# Tuning a nanobody against molybdenum cofactor guanylyltransferase

The target is molybdenum cofactor guanylyltransferase from a Paracoccaceae bacterium: MVPPLGVILAGGQSRRMGQDKAMLPFGRGTLLDHCFDRLSQQCDSVIVNSNVERHGYTVVPDPMAGALGPLVGILAGMEWGKANGHTHIVTIAADTPFFPTDYVSRLCAAQGARIVLSETTNGCHPTFGIWDVTLALDLRDALDGGVRKIRDWAFSMGATTVAFETASVDPFFNINTPDDYHRALEIYAGQS

The starting binder is a 122-residue nanobody: QVQLQESGGGLVQAGGSLRLSCAAAGRTSGDFAMGWFRQAPGKEREFVGTMLLSSGKTYYADSVKGRFIISRDNAKNTVYLQMNSLKPEDTAVYYCAAFRWDLSRNSVYQYWGQGTQVTVSS

Co-folded model of the target and the binder:
Amino acid sequence: MVPPLGVILAGGQSRRMGQDKAMLPFGRGTLLDHCFDRLSQQCDSVIVNSNVERHGYTVVPDPMAGALGPLVGILAGMEWGKANGHTHIVTIAADTPFFPTDYVSRLCAAQGARIVLSETTNGCHPTFGIWDVTLALDLRDALDGGVRKIRDWAFSMGATTVAFETASVDPFFNINTPDDYHRALEIYAGQS
Amino acid sequence: QVQLQESGGGLVQAGGSLRLSCAAAGRTSGDFAMGWFRQAPGKEREFVGTMLLSSGKTYYADSVKGRFIISRDNAKNTVYLQMNSLKPEDTAVYYCAAFRWDLSRNSVYQYWGQGTQVTVSS
């Protein structure tokens, strides 16, 4: 398999006004910097889906107007990846700093479907998957038809899953509250 | 909303010290963290350090760890950056930022000061 393109779903509005978890201080930089470094250890190339500038990154905005959620960011990655010679993209969310260090290799090894999502005993993690870029037109059609939930579209296209182990720290733990952020900083400090 | 104003920048010799201040005016309740970033000429803005406002716990970039200290004065609504053992590489515009959680949108509102210049001569 040709190595997949890494895609970070960082969201954000086209304006620079800031409701932007990706800019939270984390580790030695921001949460985005941390997630980029972690995915770059697993991918040869990584881009950032964002509707705001992310200096120092290759930024790909949503290809459709409106705040349409993370599914439109996956389309952005597929279209850019296809135009730049990739057959697959692998996605992450920018609010999940501890995703597995074997995340990309596990998804690449499990290819039996054109979409493979990550799951744990806590459920499916649909922002974490590998995607065949040739599905971009099907995805665009679905978005035009009002589909917004990643799971709904992916499973309608025959997606399968890879199960990841849930140790004492959920590897797909995501930051949704100040308490989550405090916990993430404590976990990070214990790893350094 | 909240206004942040940095002060205390200036020109200093390598090995010297400066203390930056970030004064918050307006309502600051609901902020969970305040931090410092810097931007050198021709470079991207980079993280310097942050303080969690509930605990006072601090975190630093490796490049400044052990040399820079974040502290606060709750009575004055002010956060400080004590910069010691300064190097020419520390030359940058220093920005203060504050972070507030918008739980209804699962997002973080951030706001920034206008910056204060620090120049470290060799």

The site joins two parts of the target. One runs from Gly18 to Arg28 and includes the charged Lys21 and the nonpolar Leu24 and Pro25. The other leads through Asn176 into a helix spanning Pro178 to Gly190, where Tyr181, His182 and Leu185 lie among the charged Asp179, Arg183 and Glu186.

Residues are numbered sequentially along each chain, not by an antibody scheme, and CDR1 to CDR3 are the nanobody's binding loops. Each mutant is compared with the baseline, the best design up to that point. None of these binders was made or assayed, so structures and outcomes alike are computed.

## 1. Phe99Glu and Trp101Asn

What happens when Phe99Glu and Trp101Asn make two aromatic CDR3 residues polar? The mutant is predicted to bind much more weakly. In the baseline, Phe99 rests on target Leu24 and Pro25, while Trp101 spans both parts of the site, from Lys21 and Leu24 to Pro178 and Tyr181, and hydrogen-bonds to the Asn176 backbone. The mutant cannot be placed reliably. Smaller polar groups probably cover this surface poorly, though the two effects cannot be separated.

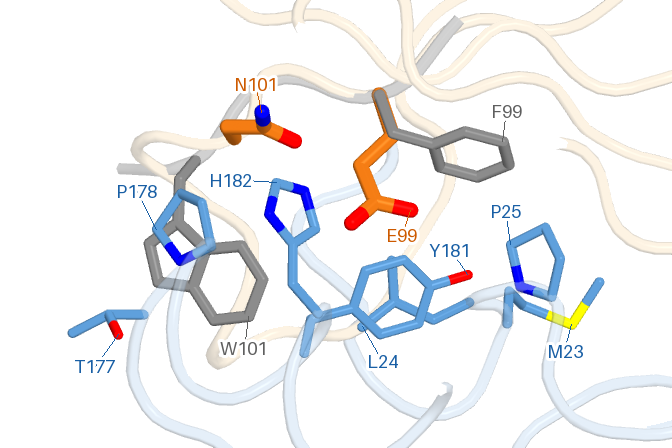
Phe99Glu and Trp101Asn are overlaid on the baseline pose near target Leu24, Pro25 and Tyr181, with old side chains gray, new ones orange and target residues blue. The close-ups each come from a single predicted structure, whose polar contacts are dashed; some don't hold up in repeat predictions, and the text doesn't count them.

## 2. Phe99Asn and Gln110Arg

How does CDR3 respond to Phe99Asn with Gln110Arg? Predicted binding is far weaker, and the binder's position becomes uncertain. Asparagine lacks the ring that covered target Leu24 and Pro25, and arginine brings a charge where Gln110 lay against the target's nonpolar Met23. Either could be costly.

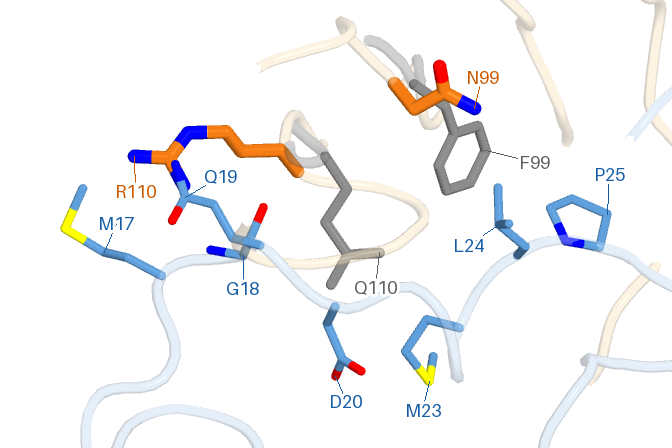
Phe99Asn and Gln110Arg are overlaid on the baseline pose beside target Met23, Leu24 and Pro25.

## 3. Lys57His and Tyr109Leu

What about Lys57His in CDR2 with Tyr109Leu in CDR3? This mutant is expected to be a weaker binder. Lys57 forms a salt bridge with target Glu186, which a shorter, mostly neutral histidine is unlikely to keep. Leucine also removes the ring lying against target Gln19. No dependable structure emerges to distinguish these explanations.

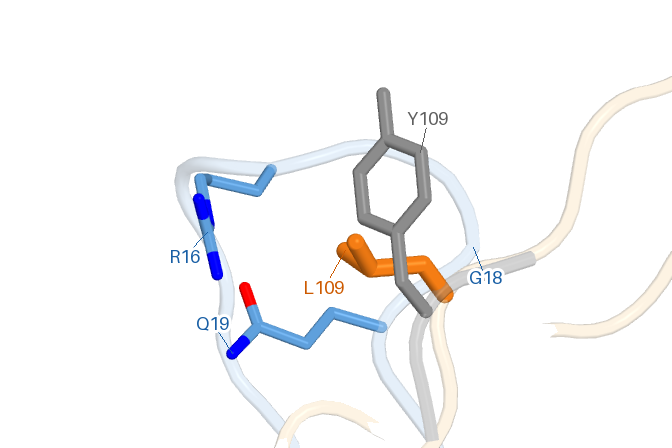
Tyr109Leu is shown with target Arg16, Gly18 and Gln19.

## 4. Thr50His and Tyr109Phe

Where do Thr50His in CDR2 and Tyr109Phe in CDR3 lead? Together they are predicted to destabilize the complex, leaving its arrangement unclear. The small Thr50 sits against target Pro25, where histidine may be too bulky. Phenylalanine keeps a ring at the position facing target Gln19 but loses the hydroxyl, so it cannot be assumed harmless.

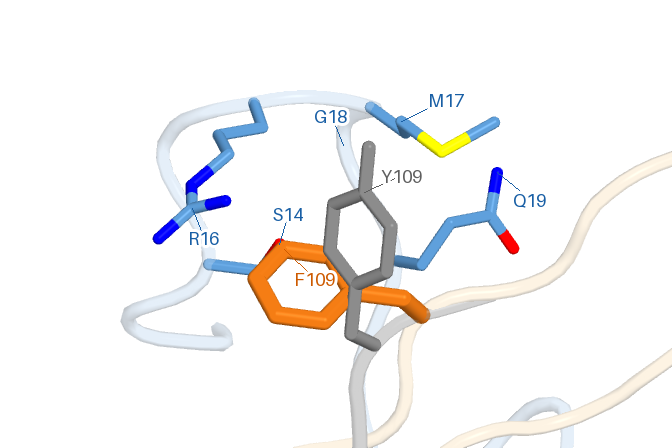
Tyr109Phe appears beside target Met17, Gly18 and Gln19.

## 5. Thr50Asp and Asp102Pro

What follows from Thr50Asp in CDR2 and Asp102Pro in CDR3? Predicted binding is weaker, with no trustworthy placement. Aspartate puts a charge at the position that touched the nonpolar ring of target Pro25. The binder's Asp102 has no lasting target contact, but proline restricts the backbone and might disturb neighboring Trp101.

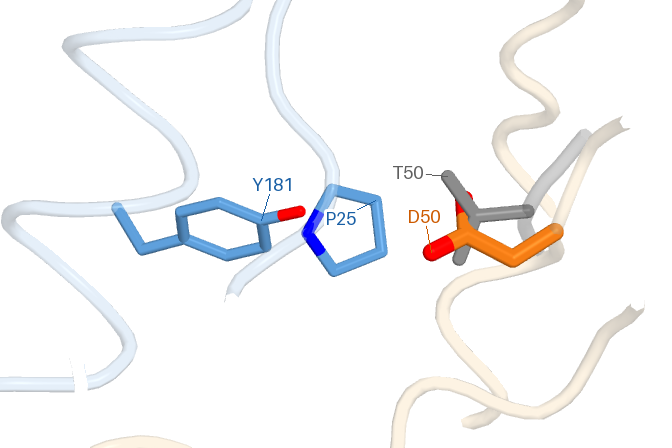
Thr50Asp is overlaid on the baseline pose near target Pro25 and Tyr181.

## 6. Phe32Pro and Arg105Gly

How does the binder fare with Phe32Pro in CDR1 and Arg105Gly in CDR3? Predicted binding is essentially unchanged, and the starting design remains the baseline. Phe32 lies against target Leu24, Pro178 and Tyr181, whereas proline finds no regular partner. Position 105 goes from grazing target Gln19 to grazing Asn176.

The binder also shifts. Its Ala33 meets target His182, its framework Glu44 meets Arg28, and its Phe47 leaves Pro25, Arg28 and Gly29 for Leu185. These gains may offset the losses.

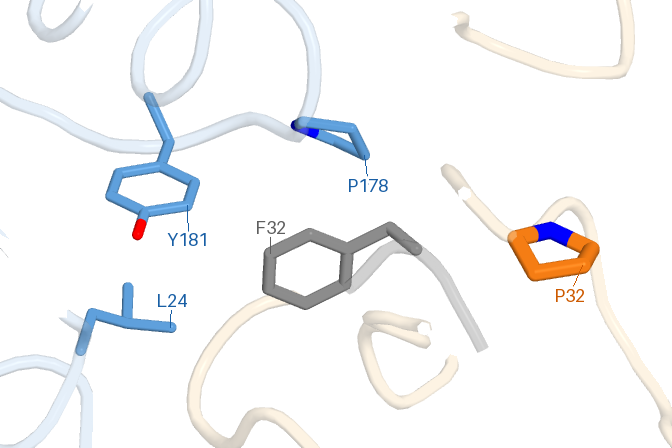
Phe32Pro is shown with target Leu24, Pro178 and Tyr181.

## 7. Phe99Leu and Tyr109Lys

What do Phe99Leu and Tyr109Lys do in CDR3? The mutant is expected to be a much weaker binder, and its pose is unresolved. Leucine stays nonpolar but may not match a flat ring against target Leu24 and Pro25. Lysine meanwhile replaces the ring beside target Gln19 with a flexible, charged chain, so the loss cannot be assigned to position 99 alone.

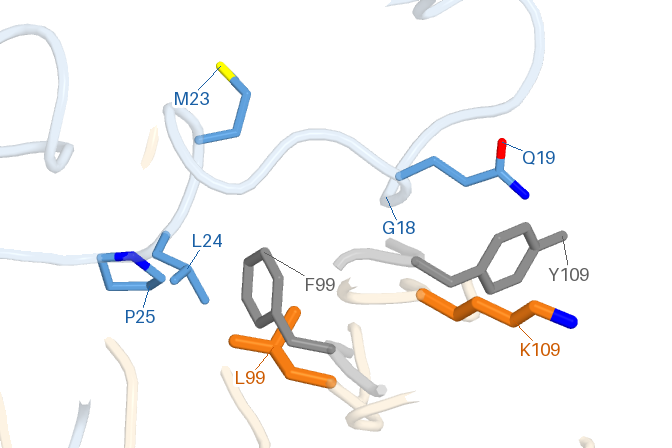
Phe99Leu and Tyr109Lys appear with target Gln19, Leu24 and Pro25.

## 8. Tyr59Phe and Tyr109Arg

What if Tyr59Phe in CDR2 accompanies Tyr109Arg in CDR3? The pair is predicted to destabilize the complex greatly. Tyr59 leans on target Leu185, a contact phenylalanine could plausibly keep. Arginine at the position facing target Gln19 might be unwelcome near the target's Arg15 and Arg16, but without a credible pose this is conjecture.

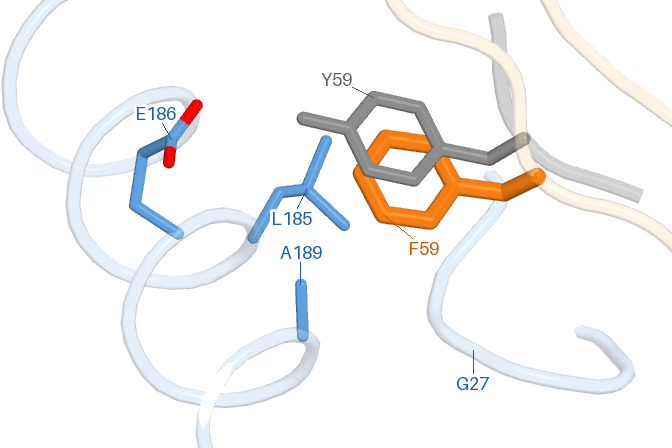
Tyr59Phe is shown near target Leu185, Glu186 and Ala189.

## 9. Leu52Tyr and Val108Ile

What comes of enlarging two side chains through Leu52Tyr and Val108Ile? Predicted binding is much weaker, with no clear docking position. Leu52 in CDR2 fits against target Tyr181, His182 and Leu185. Val108 in CDR3 touches target Lys21 and Leu24 and shares a backbone hydrogen bond with Asp20. Extra bulk could crowd either spot.

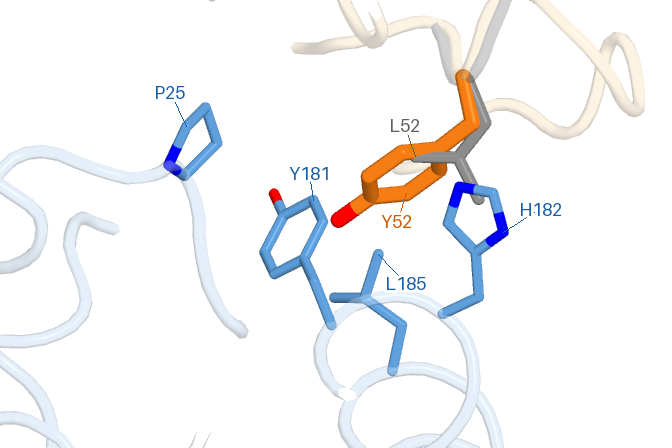
Leu52Tyr is overlaid on the baseline pose among target Pro25, Tyr181, His182 and Leu185.

## 10. Leu52Tyr

How does Leu52Tyr behave alone? It too is predicted to bind far more weakly, and again cannot be placed with confidence. The long, rigid tyrosine probably fails to fit where leucine meets the target helix. This change is enough for a large loss, which leaves the effect of Val108Ile unknown.

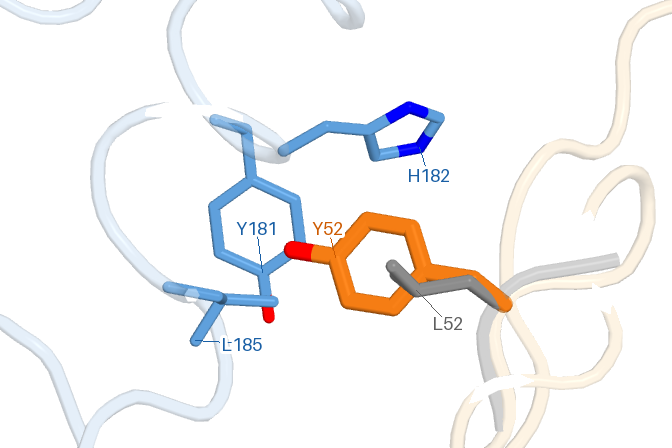
Leu52Tyr alone is overlaid on the baseline pose beside target Tyr181, His182 and Leu185.

## 11. Asn106Gly

What happens when Asn106Gly removes a CDR3 side chain? The result is expected to be a much weaker binder, with no settled pose. Asn106 hydrogen-bonds to target Lys21 and Asn176, linking the two parts of the site. Glycine has no amide side chain to offer them and may also loosen the loop.

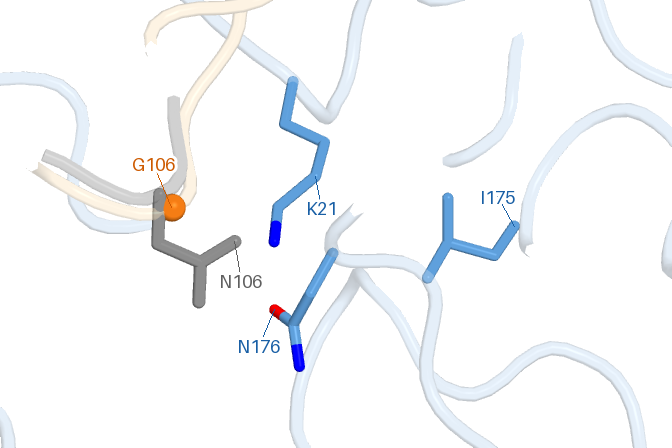
Asn106Gly is shown with target Lys21, Ile175 and Asn176.

## 12. Phe32Met

What does Phe32Met do in CDR1? The mutant is predicted to bind much more tightly and becomes the baseline. Methionine gives up the ring's contacts with target Leu24, Pro178 and Tyr181 and makes no persistent ones itself. The binder shifts, bringing its Ala33 to target His182 and its Glu44 to Arg28, while its Phe47 trades Pro25, Arg28 and Gly29 for Leu185.

Removing the ring may let the binder settle differently against the helix. Yet the Phe32Pro and Arg105Gly mutant makes the same exchanges without a gain, so these contacts do not fully explain the result. Proline or glycine may carry a backbone cost that methionine avoids.

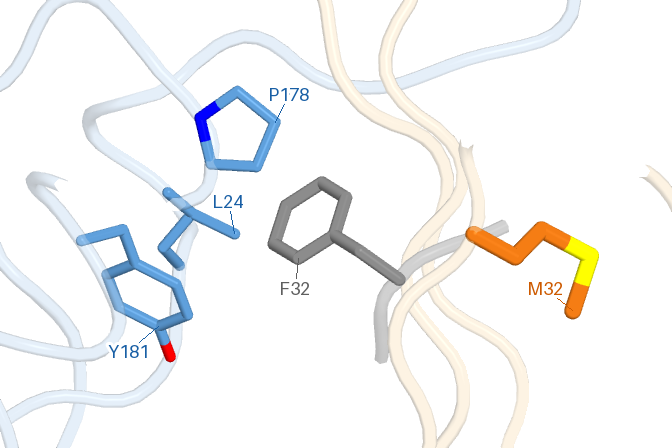
Phe32Met appears with target Leu24, Pro178 and Tyr181.

## 13. Thr58Tyr

With Met32 in place, what is the effect of Thr58Tyr in CDR2? Predicted binding is weaker. Threonine only brushes target Glu186, and the larger tyrosine finds no stable partner. The contacts say little about the cause.

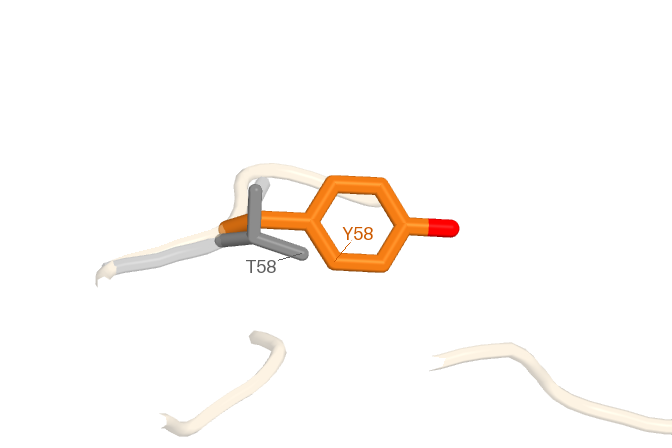
Thr58Tyr is shown with no target residue near enough to draw.

## 14. Tyr59His and Phe99Trp

How does exchanging rings through Tyr59His and Phe99Trp turn out? The changes are predicted to destabilize the complex severely. In the shifted baseline, Tyr59 of CDR2 hydrogen-bonds to target Asp179 and lies along His182, Arg183 and Glu186. Histidine holds none of these, and the bond from the binder's Tyr60 backbone to Glu186 disappears. In CDR3, tryptophan keeps Phe99's contacts with target Leu24 and Pro25 but loses Tyr181 and His182. Both positions let go of the helix, which likely explains the loss.

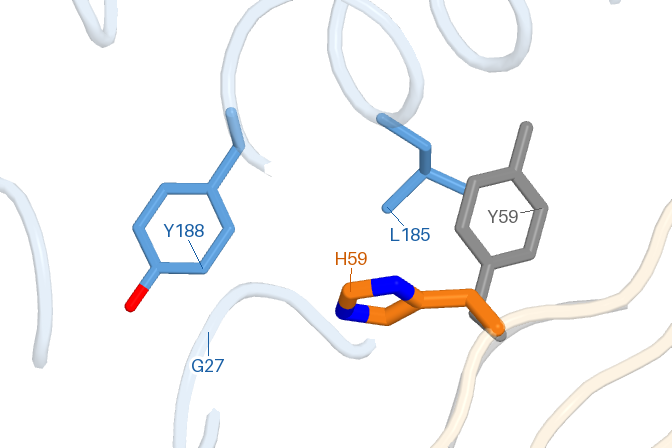
Tyr59His is shown near target Gly27, Leu185 and Tyr188, with the old binder overlaid on the new pose.

## 15. Arg100Glu and Tyr109Val

What results from Arg100Glu and Tyr109Val in CDR3? This mutant is expected to be a stronger binder, and both changes join Met32 in the baseline. Tyr109 had come to rest on target Met17 and Gly18, whereas the compact valine meets Gln19. Position 100 has no consistent target contact before or after. Valine may fit this loop better, or the charge reversal may suit the site's basic residues at a distance, but neither change is tested alone.

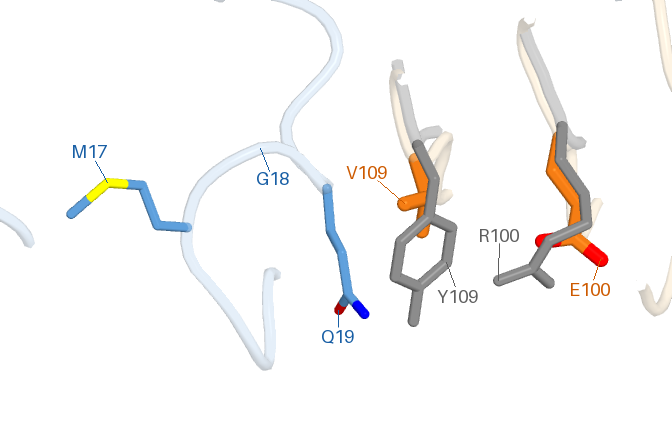
Arg100Glu and Tyr109Val are shown with target Met17, Gly18 and Gln19.

## 16. Tyr59Arg and Asn106Asp

What if Tyr59Arg in CDR2 and Asn106Asp in CDR3 add charges? The mutant is predicted to bind more weakly, so the baseline stands. Arg59 trades tyrosine's hydrogen bond for salt bridges with target Asp179 and Glu186, and Asp106 turns a hydrogen bond with target Lys21 into a salt bridge.

However, Arg59 also approaches the target's positive Arg183. The binder's Leu52 loses target His182, its Tyr60 loses the backbone bond to Glu186, and its Asp62 loses Gly190. Repulsion and poorer fit may outweigh the new charge pairs.

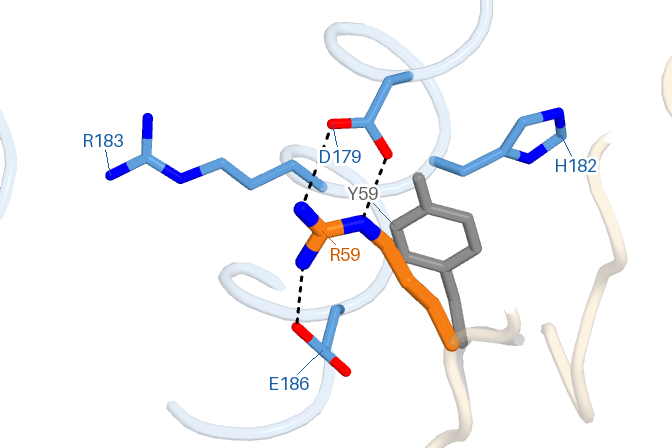
Tyr59Arg appears among target Asp179, His182, Arg183 and Glu186.

## What this target wants

The best design carries Phe32Met, Arg100Glu and Tyr109Val. Its interface is modelled with confidence, and it is predicted to bind much more tightly than the start.

Its sequence is: QVQLQESGGGLVQAGGSLRLSCAAAGRTSGDMAMGWFRQAPGKEREFVGTMLLSSGKTYYADSVKGRFIISRDNAKNTVYLQMNSLKPEDTAVYYCAAFEWDLSRNSVVQYWGQGTQVTVSS

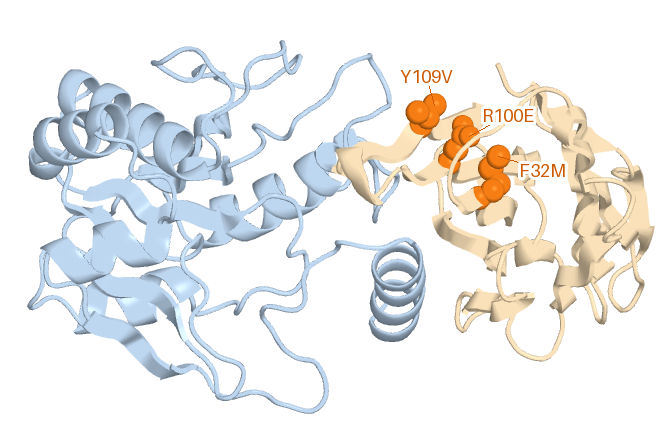
The whole complex shows the target in pale blue and the binder in pale orange, with the Met32, Glu100 and Val109 side chains as orange spheres.

The predictions favor aromatic cover over target Leu24, Pro25 and Tyr181, supplied by the binder's Phe99 and Trp101, with framework Phe37 and Trp112 on Pro25 and Phe47 on Leu185. Along the target helix they favor a compact, nonpolar Leu52, a small Thr50 that hydrogen-bonds to His182, and a Tyr59 that combines packing with a hydrogen bond to Asp179. Binder Lys57 and Lys65 pair with target Asp179 and Glu186. Across the site, the binder's Asn106 offers a neutral amide to target Lys21, and its Val108 backbone bonds to that of Gln19.

At the margins, the predictions prefer methionine to phenylalanine at binder position 32, and favor Glu100 and Val109 as a pair. They argue directly against tyrosine at 52 or 58 and glycine at 106. On evidence from paired changes only, they also discourage replacing Thr50, Tyr59, Phe99 or Trp101, or putting a positive charge at 109. Added salt bridges are not favored when they come with a nearby like charge and lost contacts along the helix.